Student: The target is coenzyme PQQ synthesis protein D (PqqD) from Eubacteriales: MQEIINLNTTVGKIYDIDVTDLNGEKVMMNLESGQYFVLNDVGSRIWELIEAPITVNEVINKLLDEYDVDYKSCEEAVIAFLTRMNYAELIKIS

The starting binder is an antibody Fv, numbered sequentially along each chain: VH: QVQLQQPGADLVRPGVSVKLSCKASGYTFGAYFLNWVKQRPGQGLEWIGMILLDIGLRRLSQKFKDKATLTVDKSSSTAYMQLSSPTSEDSAVYYCARESVGDIYIHYWGQGTLVTVSA VL: DIVLTQSPASLTVSLGQRATISCRASKSLLVYGNNLLEWYQQKPGQPPKLLIYRASNLASGIPARFSGSGSRTDFTLTINPVEADDVATYYCQQNKSSPPTFGGGTKLEIK

Predicted starting complex, target first:
């Protein structure tokens, strides 16, 4: 069936969203919707990497260079995260 | 194949917290959103919350923020939901459920745990 | 929260007839050209089973006699022809806004 985000999809954030530390966790606030997103350091890094347009494959490659994680787990988590962000209208894809 | 294993039933005394388990297999645990859903007997479905462990993204319904606590144990591929201070209103079937690959809809469901809070 | 109103609450049809179930949302479910609404079937003692995702896409392994249509706030699940195995309760679910919410359900019976 129809797949929205794949390795060749270019992603970039729509909003300049503040990330703050709260009780040892990173909190990302969407001021337009009033929603909060709590992220670990990996999630925060992905958000940082998509500041300017970048392919999903490039995001994965950067994370593989920075973290001790296998390719399959990295790909699956990145796609799950970005898919959620896309439907939340926090990123744009092309 | 994706499997989410839940105990079939749990009999609970009022006020005694209970921790429900959901053991996952057949996929990369932590790389997909896992959801918890409540269904009272003969009634509809209510979303409790979700977790994407590897990203650390967590959400909990406002209705359940003081009732439910979601945790995971990645080493055992097991997710947990704790119900605090159970009342008869908490008697329900509780499902764990995983989202599809590449989308945000729920596709895989556990068989559910029937929690009965005795009077 | 987005409220989903299903109608009718119960529906009785003959085998081979067409069943139509409605789901209305209190707010548009359209996001970037996608309607974030799912349809589930649930039989007693079983978990929900996905039928339709994003309003109109048939889930894997689901017979083609199930179809979904609609957009924005008005959605329809159609079962045509109805078979005995379709006796169940049907729920719609929105996935646009947190919390995801479900409709109140529609019970389908065969006369």
């Amino acid at each position: 069936m129809q797949e929205i985000i794949n390795l060749n999809t270019t992603v970039g954030k729509i909003y300049d969203i503040d990330v703050t530390d709260l009780n040892g966790e990173k909190v990302m606030m969407n001021l337009e919707s009033g929603q909060y997103f709590v992220l670990n350091d990996v999630g925060s890094r992905i958000w940082e990497l998509i500041e300017a347009p970048i392919t999903v494959n490039e995001v994965i490659n950067k994370l593989l260079d920075e973290y001790d994680v296998d390719y399959k787990s990295c790909e699956e988590a990145v796609i799950a995260f970005l898919t959620r962000m896309n439907y939340a209208e926090l990123i744009k894809i092309s | 194949q994706v499997q989410l294993q839940q105990p079939g039933a749990d009999l609970v005394r009022p006020g005694v917290s209970v921790k429900l388990s959901c053991k996952a297999s057949g996929y990369t645990f932590g790389a997909y959103f896992l959801n918890w859903v409540k269904q009272r007997p003969g009634q509809g479905l209510e979303w409790i919350g979700m977790i994407l462990l590897d990203i650390g993204l967590r959400r909990l319904s406002q209705k359940f923020k003081d009732k439910a606590t979601l945790t995971v144990d990645k080493s055992s591929s097991t997710a947990y939901m704790q119900l605090s201070s159970p009342t008869s209103e908490d008697s329900a079937v509780y499902y764990c459920a995983r989202e599809s690959v590449g989308d945000i809809y729920i596709h895989y469901w556990g068989q559910g745990t029937l929690v009965t809070v005795s009077a | 929260d987005i409220v989903l109103t299903q109608s009718p609450a119960s529906l009785t049809v003959s085998l081979g007839q067409r069943a139509t179930i409605s789901c209305r949302a209190s707010k548009s479910l359209l996001v970037y050209g996608n309607n974030l609404l799912e349809w589930y079937q649930q039989k007693p003692g079983q978990p929900p089973k996905l039928l339709i995702y994003r309003a109109s896409n048939l889930a894997s392994g689901i017979p083609a006699r199930f179809s979904g249509s609609g957009s924005r706030t008005d959605f329809t699940l159609t079962i045509n022809p109805v078979e005995a195995d379709d006796v169940a309760t049907y729920y719609c679910q929105q996935n646009k806004s947190s919390p995801p919410t479900f409709g109140g359900g529609t019970k389908l019976e065969i006369k």

How does it sit?

Tutor: All structures and outcomes here are computed predictions, not measurements. Heavy CDR-H2 runs along the target's F37–L39 strand, with heavy L52, I55 and L57 around target F81. Heavy CDR-H1 meets target E76, heavy E99 forms a salt bridge with target R84, and heavy I104 and light CDR-L1 gather around target Y87.

Student: Does heavy G56->L retain, exceed or fall short of the starting binding?

Tutor: It is predicted to fall far short. The glycine only grazes target V38, L39 and N40, and with leucine no reliable pose emerges. The loop may need glycine's small size or backbone freedom.

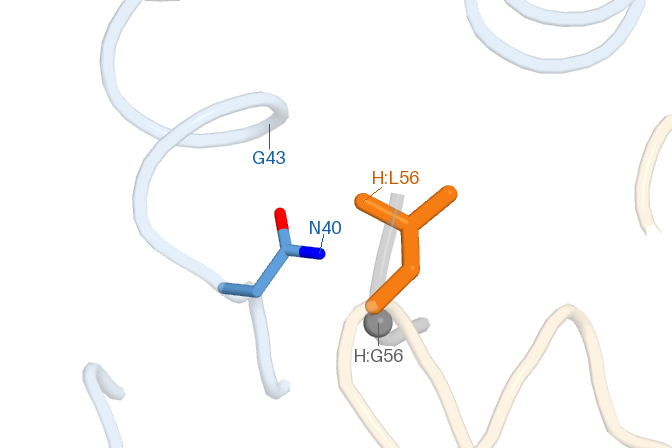
Heavy G56->L laid onto the earlier pose by target N40 and G43, with the old residue gray, the new orange and the target blue. The close-ups each come from a single predicted structure, whose polar contacts are dashed; the text goes by what most predictions agree on, which may be fewer bonds.

Student: Does heavy D54->L raise binding?

Tutor: It does, in the prediction. This CDR-H2 position keeps its backbone hydrogen bond to target N40 and now packs against target S73 and A77, a helix surface that probably suits a nonpolar side chain better than a charge. Although heavy L52 leaves target A80 and heavy R59 loses its bond to target Q35, this becomes the baseline.

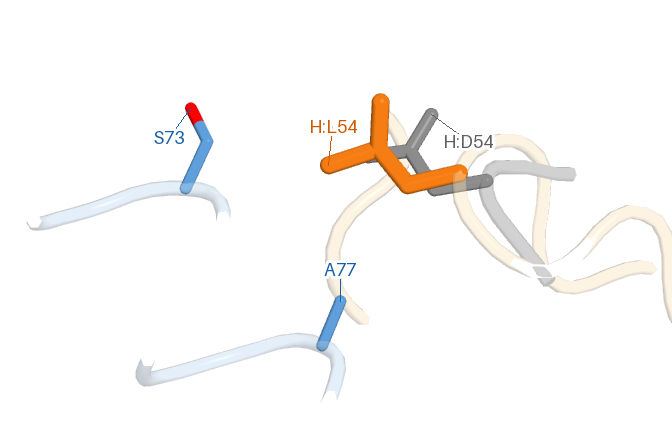
Heavy D54->L with target S73 and A77.

Student: My colleague thinks heavy G56->L binds more poorly than this new baseline. Is that true?

Tutor: Yes, the prediction is far poorer. There is a pose this time, but leucine merely brushes target V38 and N40, and heavy L54 loses its backbone bond to N40. The side chain seems to disturb the loop.

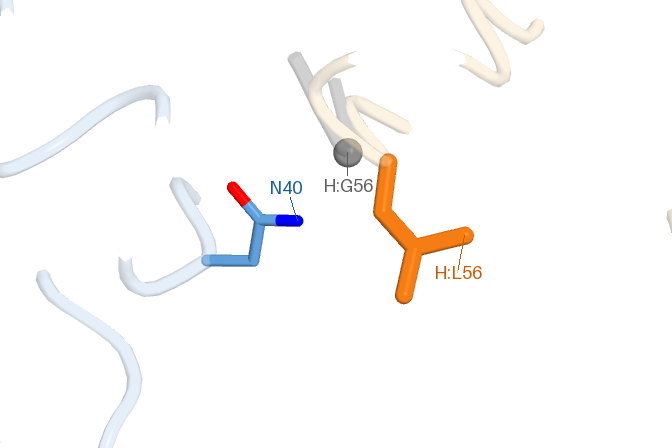
Heavy G56->L with target N40.

Student: How does heavy V101->P/light S98->I compare?

Tutor: Its predicted binding exceeds the baseline's, so both mutations carry forward. Heavy 101, in CDR-H3, has no stable contact either way. Light 98, in CDR-L3, goes from grazing target Q35 to bonding with it through the backbone and packing against target F37. Heavy R59 engages target Y36, while heavy L54 and I55 each lose a backbone bond to target N40. The credit cannot be divided.

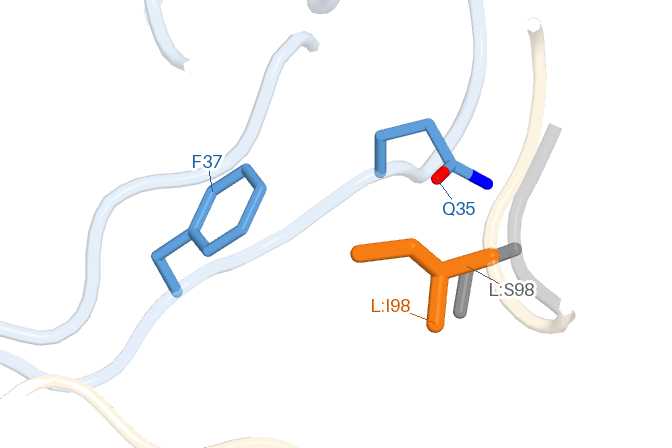
Light S98->I with target Q35 and F37.

Student: Does light I98->T strengthen binding?

Tutor: It doesn't; predicted binding is about flat, and isoleucine stays. Threonine keeps the bond to target Q35 but gives up packing on target F37, while heavy F33 picks up target A80. That F37 contact appears dispensable.

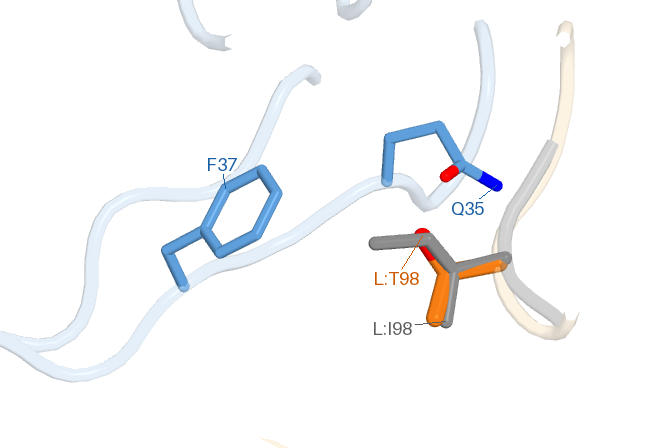
Light I98->T with target Q35 and F37.

Student: Is my colleague right to expect weaker binding from heavy I55->N?

Tutor: Yes, it is predicted to be much weaker, with no dependable pose. Isoleucine lies against target A77 and F81, its backbone bonding to target N40 and G43. Polar asparagine is presumably a poor occupant for that greasy site.

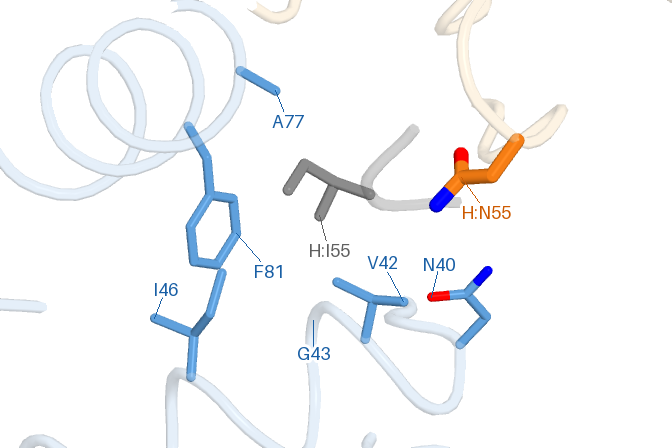
Heavy I55->N laid onto the earlier pose, with target V42, I46, A77 and F81.

Student: Where does heavy L57->V/light V31->I/light Y32->K/light K96->R stand?

Tutor: Above the baseline in predicted binding, so all four are kept. Heavy 57 still packs on target F37, L39 and F81, and light 31 on target Y87 and E89. Light 32 retains target N86 and trades E89 for Y87 and E3, bonding to E3 backbone to backbone. Light 96, which only skimmed target Q35, now forms a salt bridge with target E89. Heavy I55 also reaches target V42 and I46, and heavy M50 reaches F37. The charge pairing and fuller packing may both help.

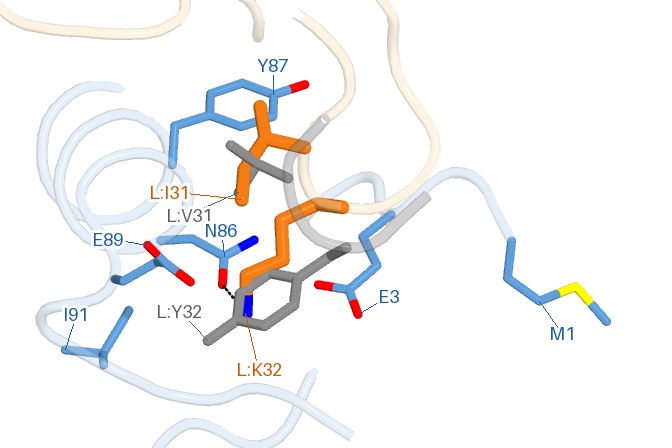
Light Y32->K and light V31->I with target E3, N86, Y87 and E89.

Student: Does heavy Y32->F improve binding?

Tutor: No, the prediction is about level, so tyrosine remains. Losing the hydroxyl removes a hydrogen bond to target E76, but the ring still packs there. That bond seems to add little.

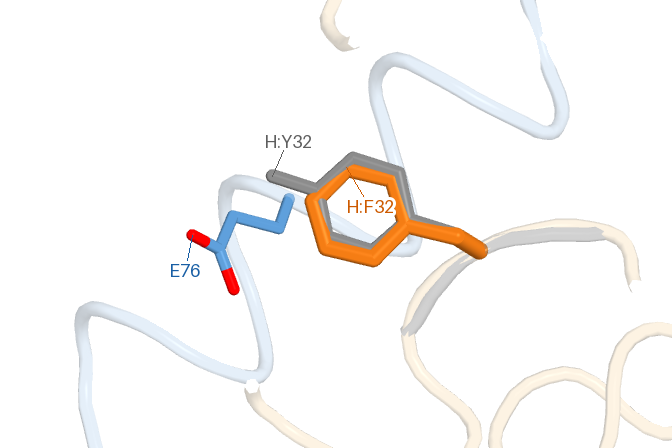
Heavy Y32->F with target E76.

Student: My colleague suspects heavy L52->S weakens binding. Do you agree?

Tutor: Yes, that is the prediction. Leucine packs against target F81, whereas serine holds no lasting contact. Heavy I55 also loses target V42 and I46, and new bonds from heavy T28 to target D70 and S73 don't compensate. Leucine probably supports the surrounding hydrophobic cluster.

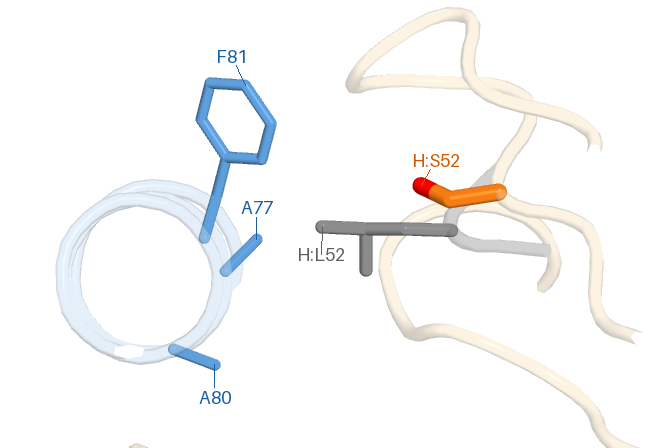
Heavy L52->S with target A77, A80 and F81.

Student: Does heavy L54->W/heavy R59->G match, beat or trail the baseline?

Tutor: It trails badly in predicted binding. Tryptophan extends beyond target A77 to V42, V69 and C74, but glycine abandons arginine's packing on target Y36 and F37 and its bond to the Y36 backbone. Heavy I55 loses target V42 and V78, and heavy V57 loses L39. Crowding by tryptophan, the missing arginine or both could be responsible.

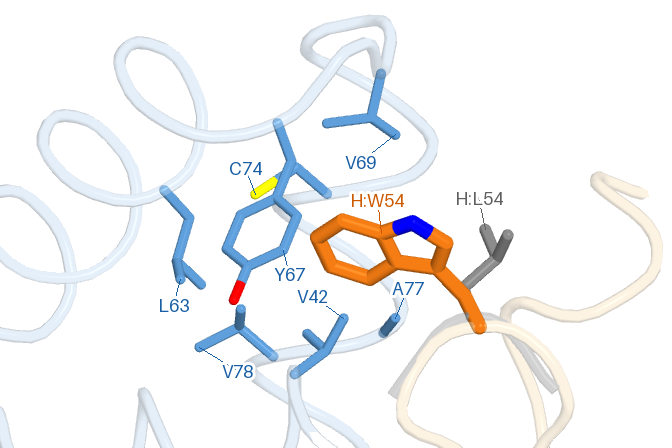
Heavy L54->W with target V42, V69, C74 and A77.

Student: Does heavy I104->G/light S97->F raise binding?

Tutor: No, it lowers predicted binding. Glycine keeps the backbone bond to target R84 but loses isoleucine's packing on target T83, R84 and Y87. Light K32 and N34 also lose contacts with Y87. Light 97 goes from grazing target Q35 to packing on it. I suspect the gap left in CDR-H3, though neither mutation is tested alone.

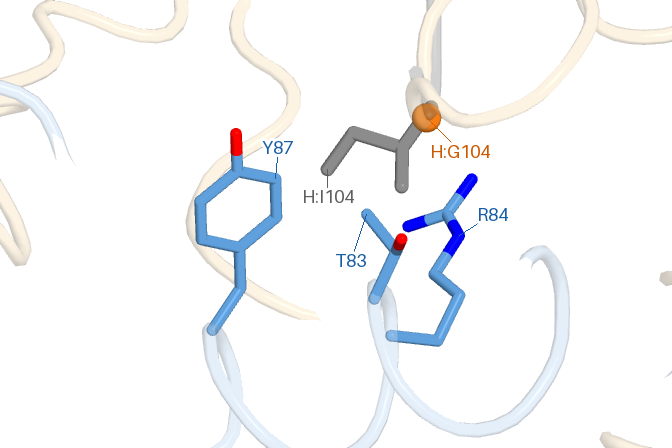
Heavy I104->G with target T83, R84 and Y87.

Student: Would heavy Y32->H/heavy F33->V/heavy R58->Y/light R54->L bind more poorly, as my colleague believes?

Tutor: Yes, according to the prediction. Histidine preserves the contacts with target E76, but valine keeps only target R84, dropping A80. Heavy 58 loses its salt bridge to target E25 and its backbone bond and packing with target V38. Heavy I55 slips from target V42, I46 and V78. Light L54 gains packing on target Q2, evidently too little, but no single mutation can be blamed.

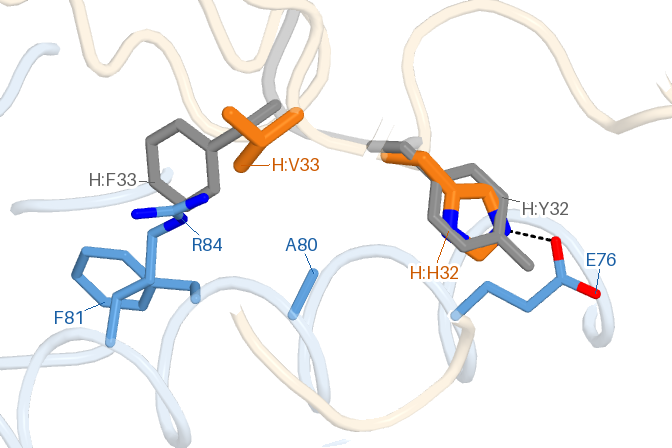
Heavy F33->V and heavy Y32->H with target E76, A80 and R84.

Student: Does the reversion light K32->Y retain the baseline's binding?

Tutor: It is predicted to, roughly, and lysine stays. Tyrosine gives up target E3, bonds to the backbone of target N86, and still packs on N86 and Y87. So lysine is probably not essential to the earlier four-mutation gain.

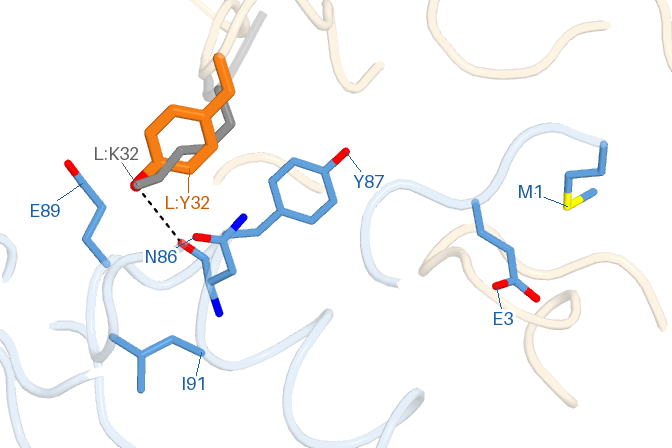
Light K32->Y with target E3, N86 and Y87.

Student: Does heavy Y32->H/heavy I55->L/heavy I104->L/light S97->E increase binding?

Tutor: It doesn't; predicted binding drops. Heavy H32 and L104 keep their predecessors' contacts, and light E97 packs on target Q35. Heavy L55 loses only target V78, and light K32 loses its backbone bond to target E3. These modest changes don't clearly explain the drop.

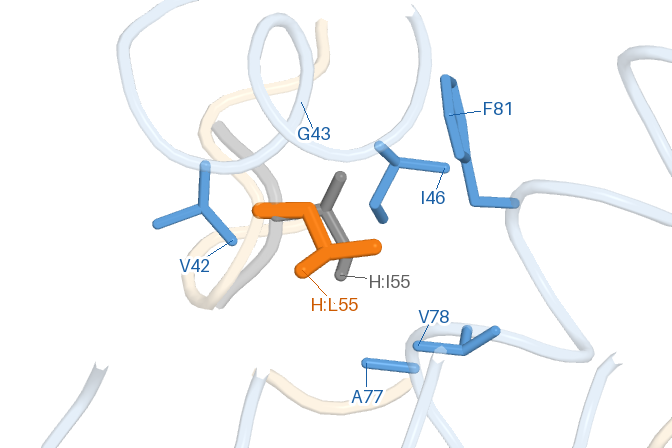
Heavy I55->L with target V42, I46, V78 and F81.

Student: My colleague expects poorer binding from heavy R58->P. What is your opinion?

Tutor: The prediction agrees, by a large margin. The salt bridge to target E25 disappears, along with the packing and backbone bond at target V38, and heavy R59 comes off target F37. Proline lacks both a charge and a backbone NH, so it probably disrupts pairing with the strand.

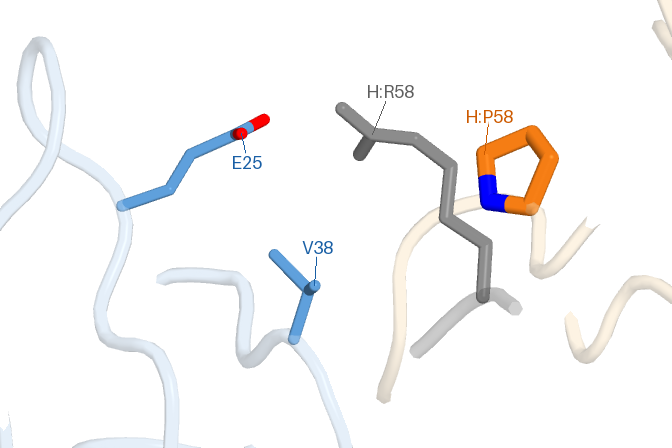
Heavy R58->P with target E25 and V38.

Student: Which design is best overall?

Tutor: The one carrying heavy D54->L/L57->V/V101->P and light V31->I/Y32->K/K96->R/S98->I. It has a confidently modelled interface and far better predicted binding than the start: VH: QVQLQQPGADLVRPGVSVKLSCKASGYTFGAYFLNWVKQRPGQGLEWIGMILLLIGVRRLSQKFKDKATLTVDKSSSTAYMQLSSPTSEDSAVYYCARESPGDIYIHYWGQGTLVTVSA VL: DIVLTQSPASLTVSLGQRATISCRASKSLLIKGNNLLEWYQQKPGQPPKLLIYRASNLASGIPARFSGSGSRTDFTLTINPVEADDVATYYCQQNRSIPPTFGGGTKLEIK

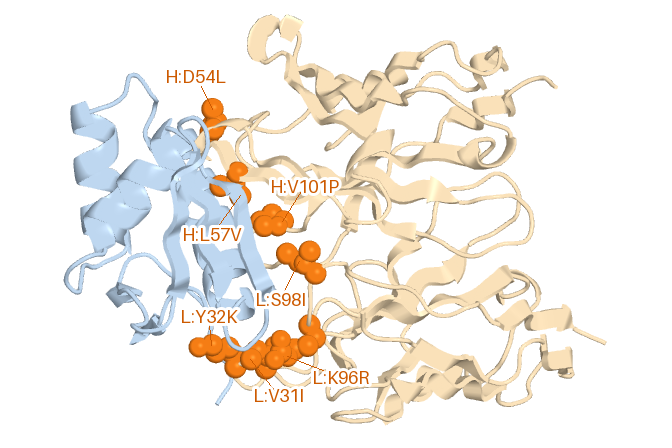
The final complex, target pale blue and binder pale orange, with side chains that differ from the start as orange spheres.

Student: What does this target want from a binder?

Tutor: The predictions favor a hydrophobic CDR-H2: leucine at heavy 52 against target F81, leucine at heavy 54 against A77, and isoleucine at heavy 55 among V42, I46, V78 and F81. Along the target strand, they favor glycine at heavy 56, valine or leucine at heavy 57, and arginine at heavy 58, pairing with target E25 and V38.

With less direct evidence, they favor arginine at heavy 59, aliphatic bulk at heavy 104 beside target Y87, and salt bridges from heavy E99 to target R84 and light R96 to target E89. Heavy 32, light 32 and light 98 tolerate the single substitutions tried. The predictions argue against small or polar replacements at heavy 52 and 55, bulk at heavy 56, and proline at heavy 58.